# Side-chain swaps in a minibinder against a HIT domain-containing protein

The target was a HIT domain-containing protein from Hyphomicrobiales.

Target sequence: MTDAKNQLSNTGLHAPGCVFCALRDTPNVVARNELTFAVRDTTPVTHLHTLVLPCRHAATYFDLTESELAAANELLRHLRLEIMKADPSVKGFNVGANIGLVSGQTIFHCHIHLIPRREGDVPDPLGGVRAVIPDKMRY

Starting binder: QRRRRDRLKVRADASADEVLVFLFQFFGQGYMDRLQKVRVPAEAGADPDEQERRFRALYRQALSEVEDPESRAALRRFFAQQLRELREIHRRQQ

Structure prediction before any mutation:
Amino acid sequence: MTDAKNQLSNTGLHAPGCVFCALRDTPNVVARNELTFAVRDTTPVTHLHTLVLPCRHAATYFDLTESELAAANELLRHLRLEIMKADPSVKGFNVGANIGLVSGQTIFHCHIHLIPRREGDVPDPLGGVRAVIPDKMRY
Amino acid sequence: QRRRRDRLKVRADASADEVLVFLFQFFGQGYMDRLQKVRVPAEAGADPDEQERRFRALYRQALSEVEDPESRAALRRFFAQQLRELREIHRRQQ
Repeated sequence: MTDAKNQLSNTGLHAPGCVFCALRDTPNVVARNELTFAVRDTTPVTHLHTLVLPCRHAATYFDLTESELAAANELLRHLRLEIMKADPSVKGFNVGANIGLVSGQTIFHCHIHLIPRREGDVPDPLGGVRAVIPDKMRY
Repeated sequence: QRRRRDRLKVRADASADEVLVFLFQFFGQGYMDRLQKVRVPAEAGADPDEQERRFRALYRQALSEVEDPESRAALRRFFAQQLRELREIHRRQQ
């Protein structure tokens, strides 16, 4: 409760020492709207792997306001079209976020992954995001 | 060898945030994840000596790969400040 309140105040708009806050106003931004911005992942899962982030220092996906969720979705939809136009081999996407340390989140400024997928990038993609537990990818 | 990242530079007097952006651009998110783990000391039971060893390893990696003198100066200042903060946190826990 206390942390959520502080993160919604004017003092919560930027966190010193947060790389994603620092990236917000740099040339690394490939797309933006009023409440969100996007940067390419520099260690991408696939080519053009992109991160969508709130401009506000919100710790996780579940800390986003309704307006921020709408803005993030708008930016994701824009990036999907931009990526498919730039690379016609992209035939699909995985979208997700790591929420909390147990799920692999290390930087507590929400970042939503948009991962382009192409035919043959894995032998059998059936299962999709179930692969977060590798032995459970298969039904 | 002239990689795209080898043209990246940061001023010697860069702020901590500017150095973080530089490190992200130069090394990518994997490095930043490891740096974040050592900058935010772990819960009870964390070994302060291990945290400092991991911190020094990241520092040595950065200085071994970054050649620009001003960028190296900014990195030295940044890591020195971060190490002081880590040591202060450890001191308060004793």

All structures, and all verdicts on whether binding rose, fell or held steady, were computed rather than measured.

## D17L and Q25L

Made in helix 2 of the starting binder, D17L and Q25L were together predicted to weaken binding. Asp17 had hydrogen-bonded to the target's His14 and Gly17 backbone, and Gln25 to its Asn28. Leucine side chains cannot form such bonds, a plausible cause, although the mutant could not be placed reliably on the target. The starting binder remained the template for further swaps.

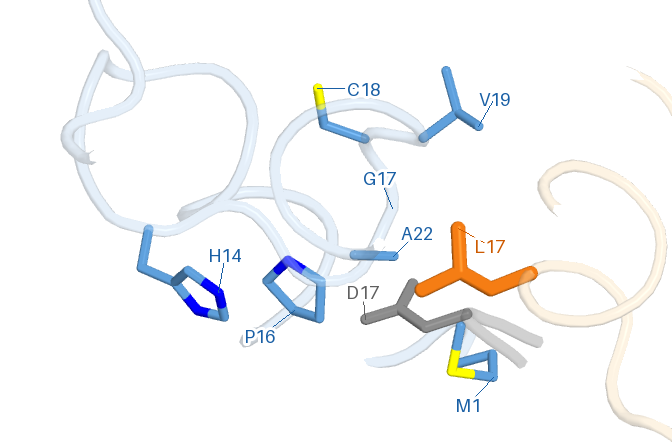
D17L, with the old side chain gray, the new one orange and target residues, including His14, Gly17 and Ala22, blue. Only one of the repeated predictions is pictured each time, with dashes for its possible hydrogen bonds; the text counts only contacts that most of the models share.

## Q29L

With Q29L in helix 3, predicted binding was far stronger. Gln29 had bonded through its backbone to target Thr42, whereas Leu29 rested against target Phe20. The site probably favored a nonpolar side chain, which costs less to remove from water than an amide. This mutant became the template.

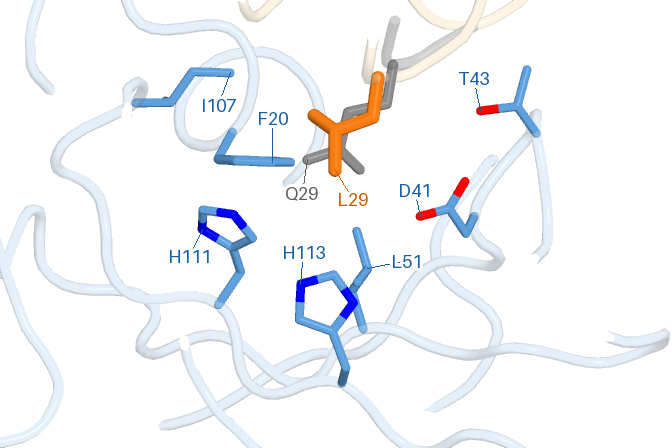
Q29L among target residues including Phe20, Asp41, Leu51 and Ile107.

## F24Y and D33E

Combining F24Y in helix 2 with D33E in helix 3 gave a better predicted binder. Tyr24 kept the ring's contacts with target Val19, Leu23 and Thr42 and added a hydrogen bond to the Arg40 backbone. Glu33 lay against target Ile107, giving up the aspartate's bond to Thr106, while binder Arg39 lost its bond to target Gly17. The new hydroxyl was an attractive explanation, but neither swap was tested alone. Both were carried forward.

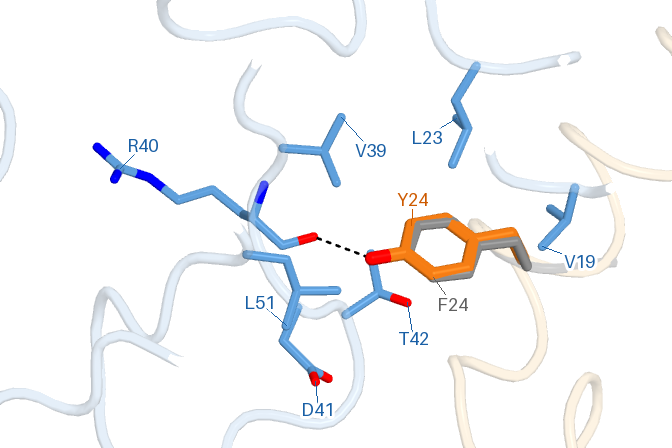
F24Y beside target Val19, Leu23, Arg40 and Thr42.

## Y31F

Y31F in helix 3 left predicted binding about the same. Neither ring made lasting contact with the target, so the hydroxyl apparently contributed little. The template was unchanged.

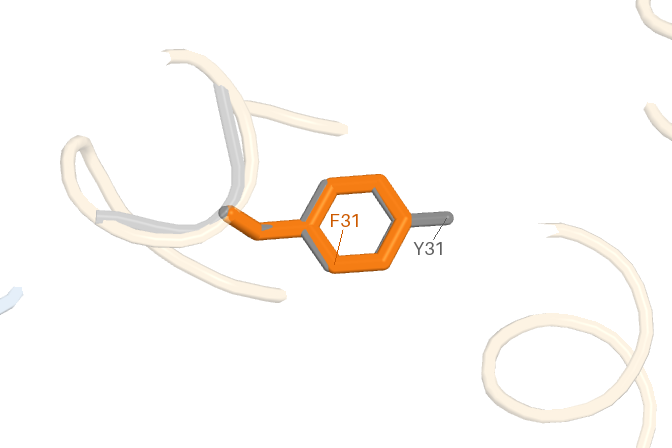
Y31F, with no target residue near enough to be drawn.

## A16E, Y31F and P41R

A mutant joining A16E in helix 2 to Y31F and P41R in helix 3 was expected to be a stronger binder. Unlike alanine, Glu16 reached the target's Gly17 backbone with a hydrogen bond. Phe31 only grazed target Thr43, and position 41 stayed clear of the interface. Elsewhere, binder Leu20 gained contact with target Ala22, binder Tyr24 exchanged target Val19 for Asn28, and the binder's Leu29 backbone bonded to target Thr42. The gain could not be assigned to any one swap, and all three entered the template.

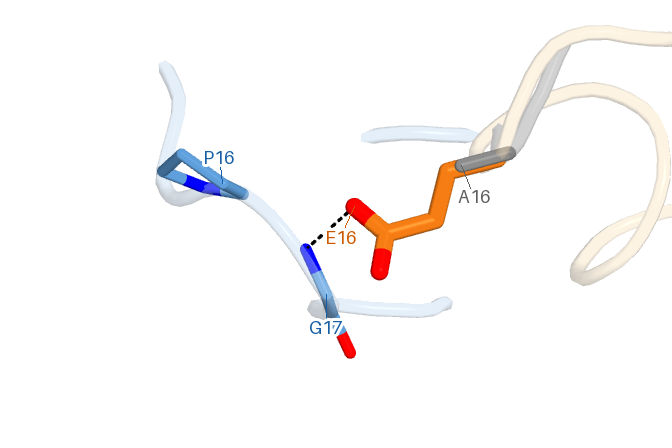
A16E near target Pro16 and Gly17.

## Y24W

Y24W was predicted to weaken binding. The larger ring reached target Phe20, Val39 and Leu51 but lost the hydrogen bond to the Arg40 backbone. Backbone bonds from binder Leu29 and Gly30 to the target's Thr42–Thr43 loop also disappeared. Extra nonpolar contact apparently did not repay these polar losses, and the template kept Tyr24.

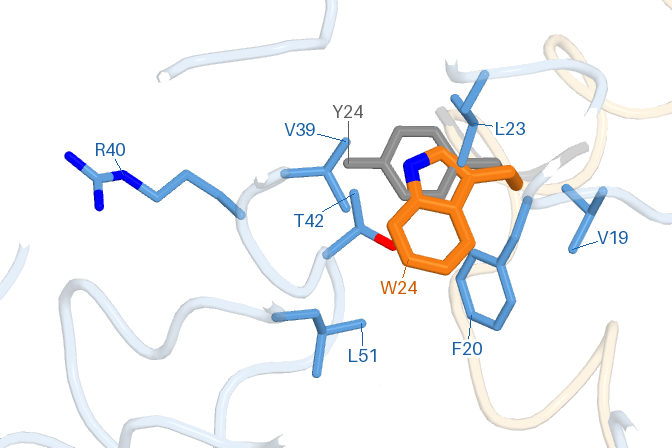
Y24W with target Phe20, Val39, Arg40, Thr42 and Leu51.

## L29V

Predicted binding was essentially unchanged by L29V. The shorter side chain no longer reached target Phe20, but contact with Asp41 and the backbone bonds to Thr42 and Thr43 survived. This suggested that nonpolar character mattered more here than touching Phe20. Leu29 was retained.

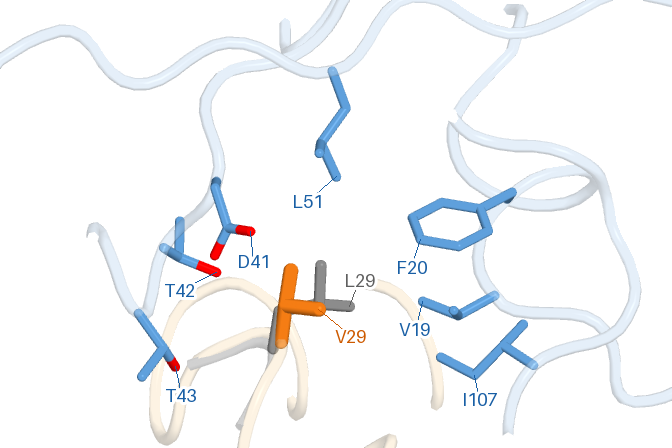
L29V near target Phe20, Asp41, Thr42 and Thr43.

## F27N and M32R

F27N in helix 2 and M32R in helix 3 produced a much poorer predicted binder. Met32 had covered target Val19, whereas Arg32 bonded to the Gly17 backbone and leaned on Ile107. Binder Glu16 lost its own bond to that glycine, and position 27 remained marginal to the interface. A charge beside nonpolar Val19 may have been costly, or Phe27 may have supported the binder's fold. Neither swap was kept.

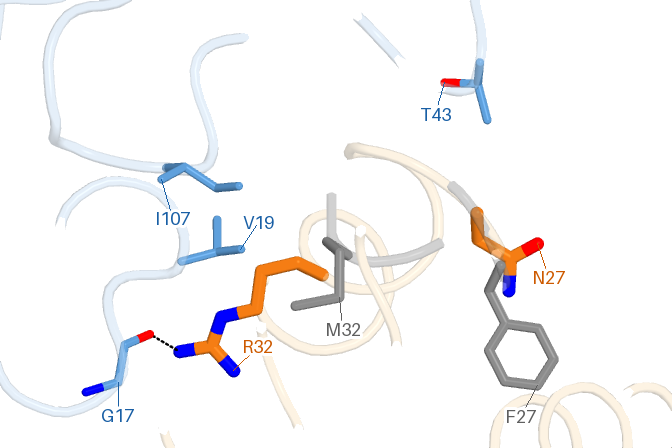
M32R and F27N with target Gly17, Val19, Thr43 and Ile107.

## K37Y

The helix 3 swap K37Y made little difference to predicted binding. Tyrosine preserved the lysine's contact with target Thr106 and extended to Leu101, but covering more of this loop surface brought no evident benefit. Lys37 stayed in the template.

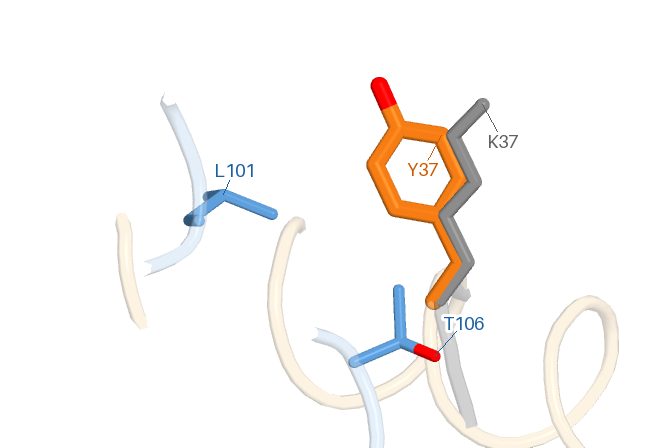
K37Y beside target Leu101 and Thr106.

## Y24E, L29Q and E43L

Together, Y24E, L29Q and E43L were predicted to weaken binding greatly. Glu24 hydrogen-bonded to target Thr42 but lost the bond to Arg40 and brought a carboxylate against Val19 and Leu23. Gln29 touched the same target residues as leucine had, and binder position 43, in helix 3, stayed out of contact. Polar groups in nonpolar surroundings were the likely burden, consistent with the earlier Q29L result. The mutant was set aside.

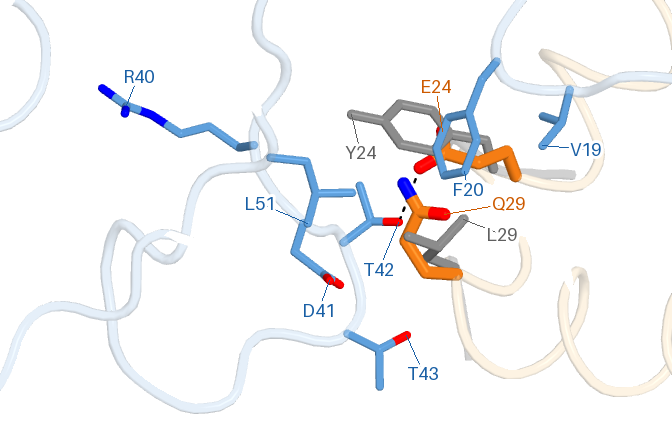
L29Q and Y24E among target Val19, Phe20, Arg40, Asp41 and Thr42.

## E16S

The E16S mutant was expected to bind about as well as the template. Serine lost the hydrogen bond to the target's Gly17 backbone and formed nothing steady in its place. That bond therefore seemed dispensable, and a doubtful explanation for the earlier gain that included A16E. The template kept Glu16.

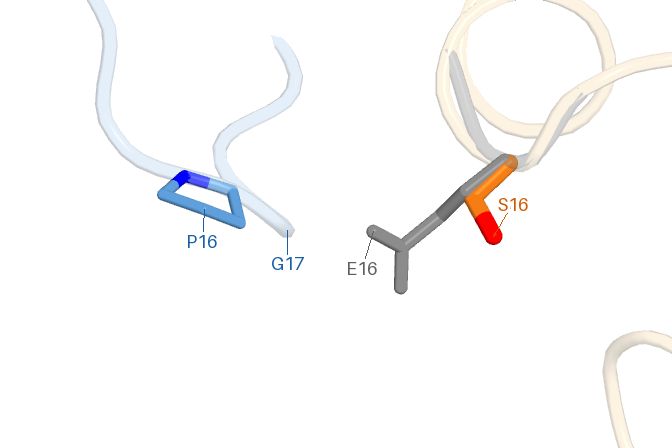
E16S near target Pro16 and Gly17.

## L20K and L29K

Predicted binding became much weaker with L20K in helix 2 and L29K in helix 3. Lys20 bonded to the target's Gly17 backbone and stayed against Val19 but left Ala22. Lys29 formed a salt bridge with target Asp41 while lying against Phe20 and Leu51. The new polar bonds probably could not offset the cost of burying charge, though each lysine's share was unknown. Both leucines were retained.

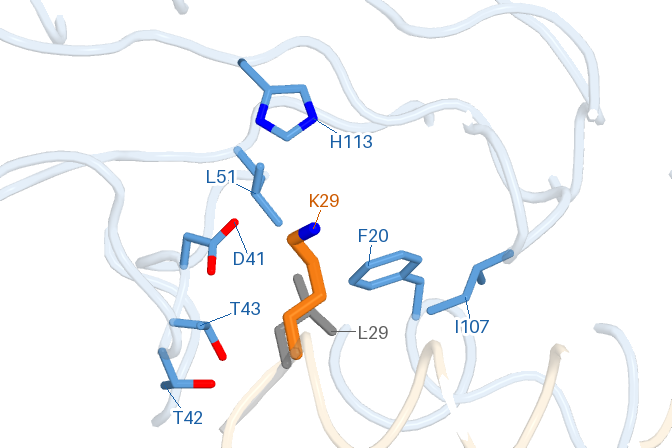
L29K with target Phe20, Asp41 and Leu51.

## F27D and L29K

Pairing F27D with L29K gave a far poorer predicted binder. Here Lys29 made no salt bridge and, like Asp27, merely brushed target Thr42. The leucine's contacts with target Phe20 and Asp41 were gone, as were the backbone bonds from binder positions 29 and 30. Lysine again seemed ill suited to this site, although losing Phe27 may also have mattered. The template stood.

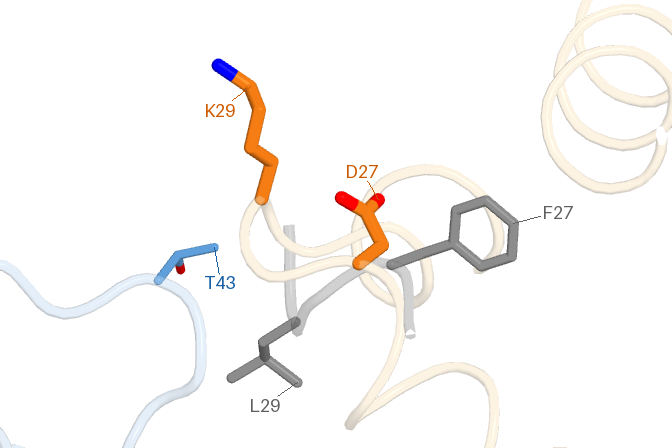
L29K and F27D near target Thr43, with the old binder laid onto the new pose.

## D17E, F27T and G28Y

The mutant carrying D17E, F27T and G28Y was expected to be a much weaker binder. Glu17 preserved the contacts with target His14 and Ala22, Thr27 made no steady contact, and Tyr28 only skimmed target Thr42 and Thr43. Binder Glu16 lost its bond to target Gly17, and binder Tyr24 its backbone bond to Thr42. These changes did not clearly explain so large a drop. Gly28 sat in the loop between helices 2 and 3, where a bulkier residue might have strained the turn. None of the swaps was kept.

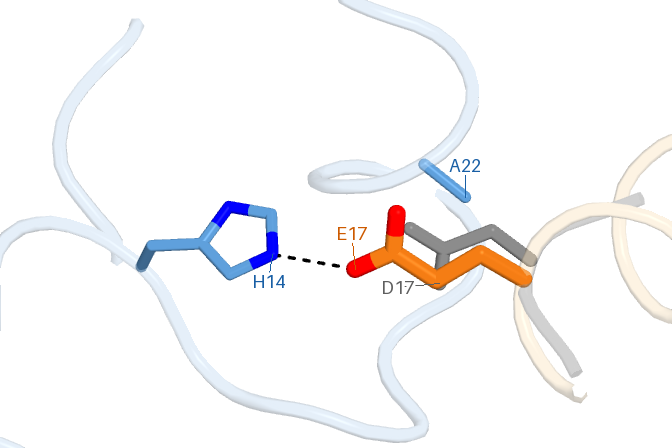
D17E beside target His14 and Ala22.

## E16P, Y24W and L29Q

E16P, Y24W and L29Q were jointly predicted to weaken binding sharply. Trp24 lacked the tyrosine's bonds to target Arg40 and Thr42, and Gln29 withdrew from target Phe20, Asp41 and Thr43. Both residues had already fared worse in single-swap comparisons. Pro16 lost the bond to target Gly17 and might also have disturbed helix 2. The template did not change.

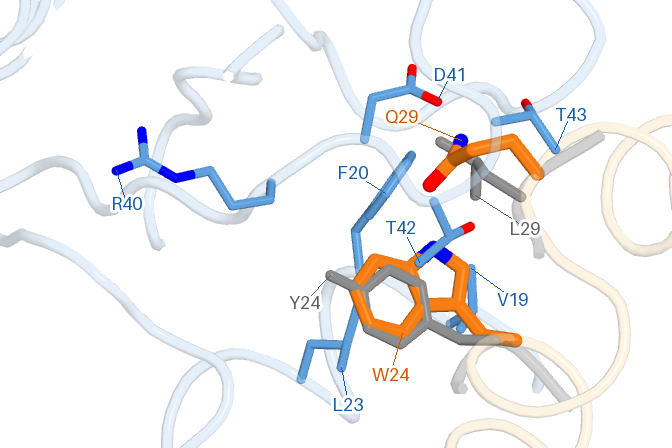
Y24W and L29Q with target Phe20, Leu23, Arg40, Thr42 and Thr43.

## E16H and Q36I

With E16H in helix 2 and Q36I in helix 3, predicted binding was far weaker. His16 scarcely reached target Gly17, and Ile36 kept contact with target Ile107 but not Thr106. Binder Leu20, Tyr24 and Leu29 also lost their respective links to target Ala22, Asn28 and Thr42. Since serine had been tolerated at position 16, the missing Gly17 bond was unlikely to be the whole cause, and the contacts did not single out either swap. Neither was adopted.

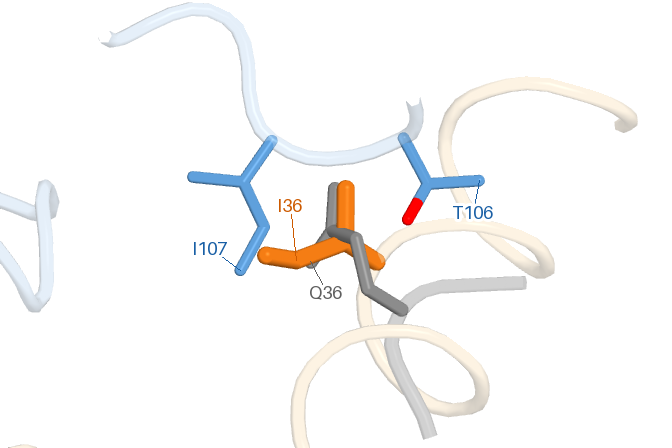
Q36I beside target Thr106 and Ile107.

## The final template

The best design carried A16E, F24Y, Q29L, Y31F, D33E and P41R. It was a far better predicted binder than the start, and its interface was modelled with confidence.

Final binder: QRRRRDRLKVRADASEDEVLVFLYQFFGLGFMERLQKVRVRAEAGADPDEQERRFRALYRQALSEVEDPESRAALRRFFAQQLRELREIHRRQQ

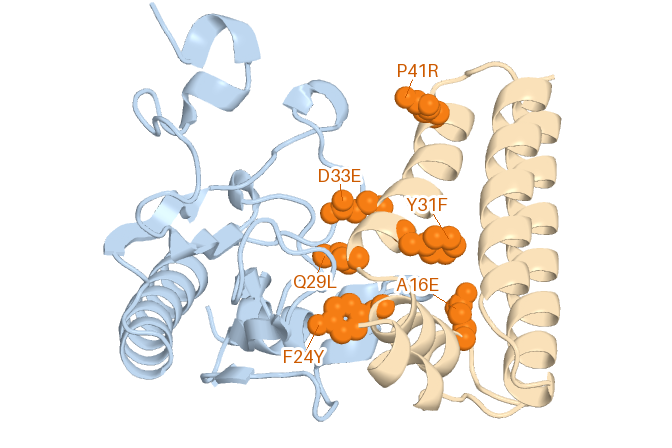
The final complex, with the target pale blue, the binder pale orange and side chains that differ from the start as orange spheres.

## What the predictions favored

The clearest preference was for an aliphatic side chain, leucine or valine, at binder position 29, near target Phe20 and Asp41. Position 24 was best served by tyrosine, whose ring met target Leu23 while its hydroxyl could reach the Arg40 backbone. The backbones of binder residues 24, 29 and 30 held the target's Thr42–Thr43 loop.

Around this center, the binder's nonpolar Leu20, Val21 and Met32 covered the target patch formed by Val19, Ala22 and Leu23, and its polar Asp17 and Gln25 bonded to target His14 and Asn28. Combined swaps argued for keeping binder Asp17, Leu20, Gln25, Phe27, Gly28, Met32 and Gln36, without isolating any of them. Positions 16, 31 and 37 each tolerated the single swap tested.

The predictions disfavored tryptophan at position 24, glutamine at 29, and mutants that put charges against the target's nonpolar surface, even when these added a hydrogen bond or salt bridge.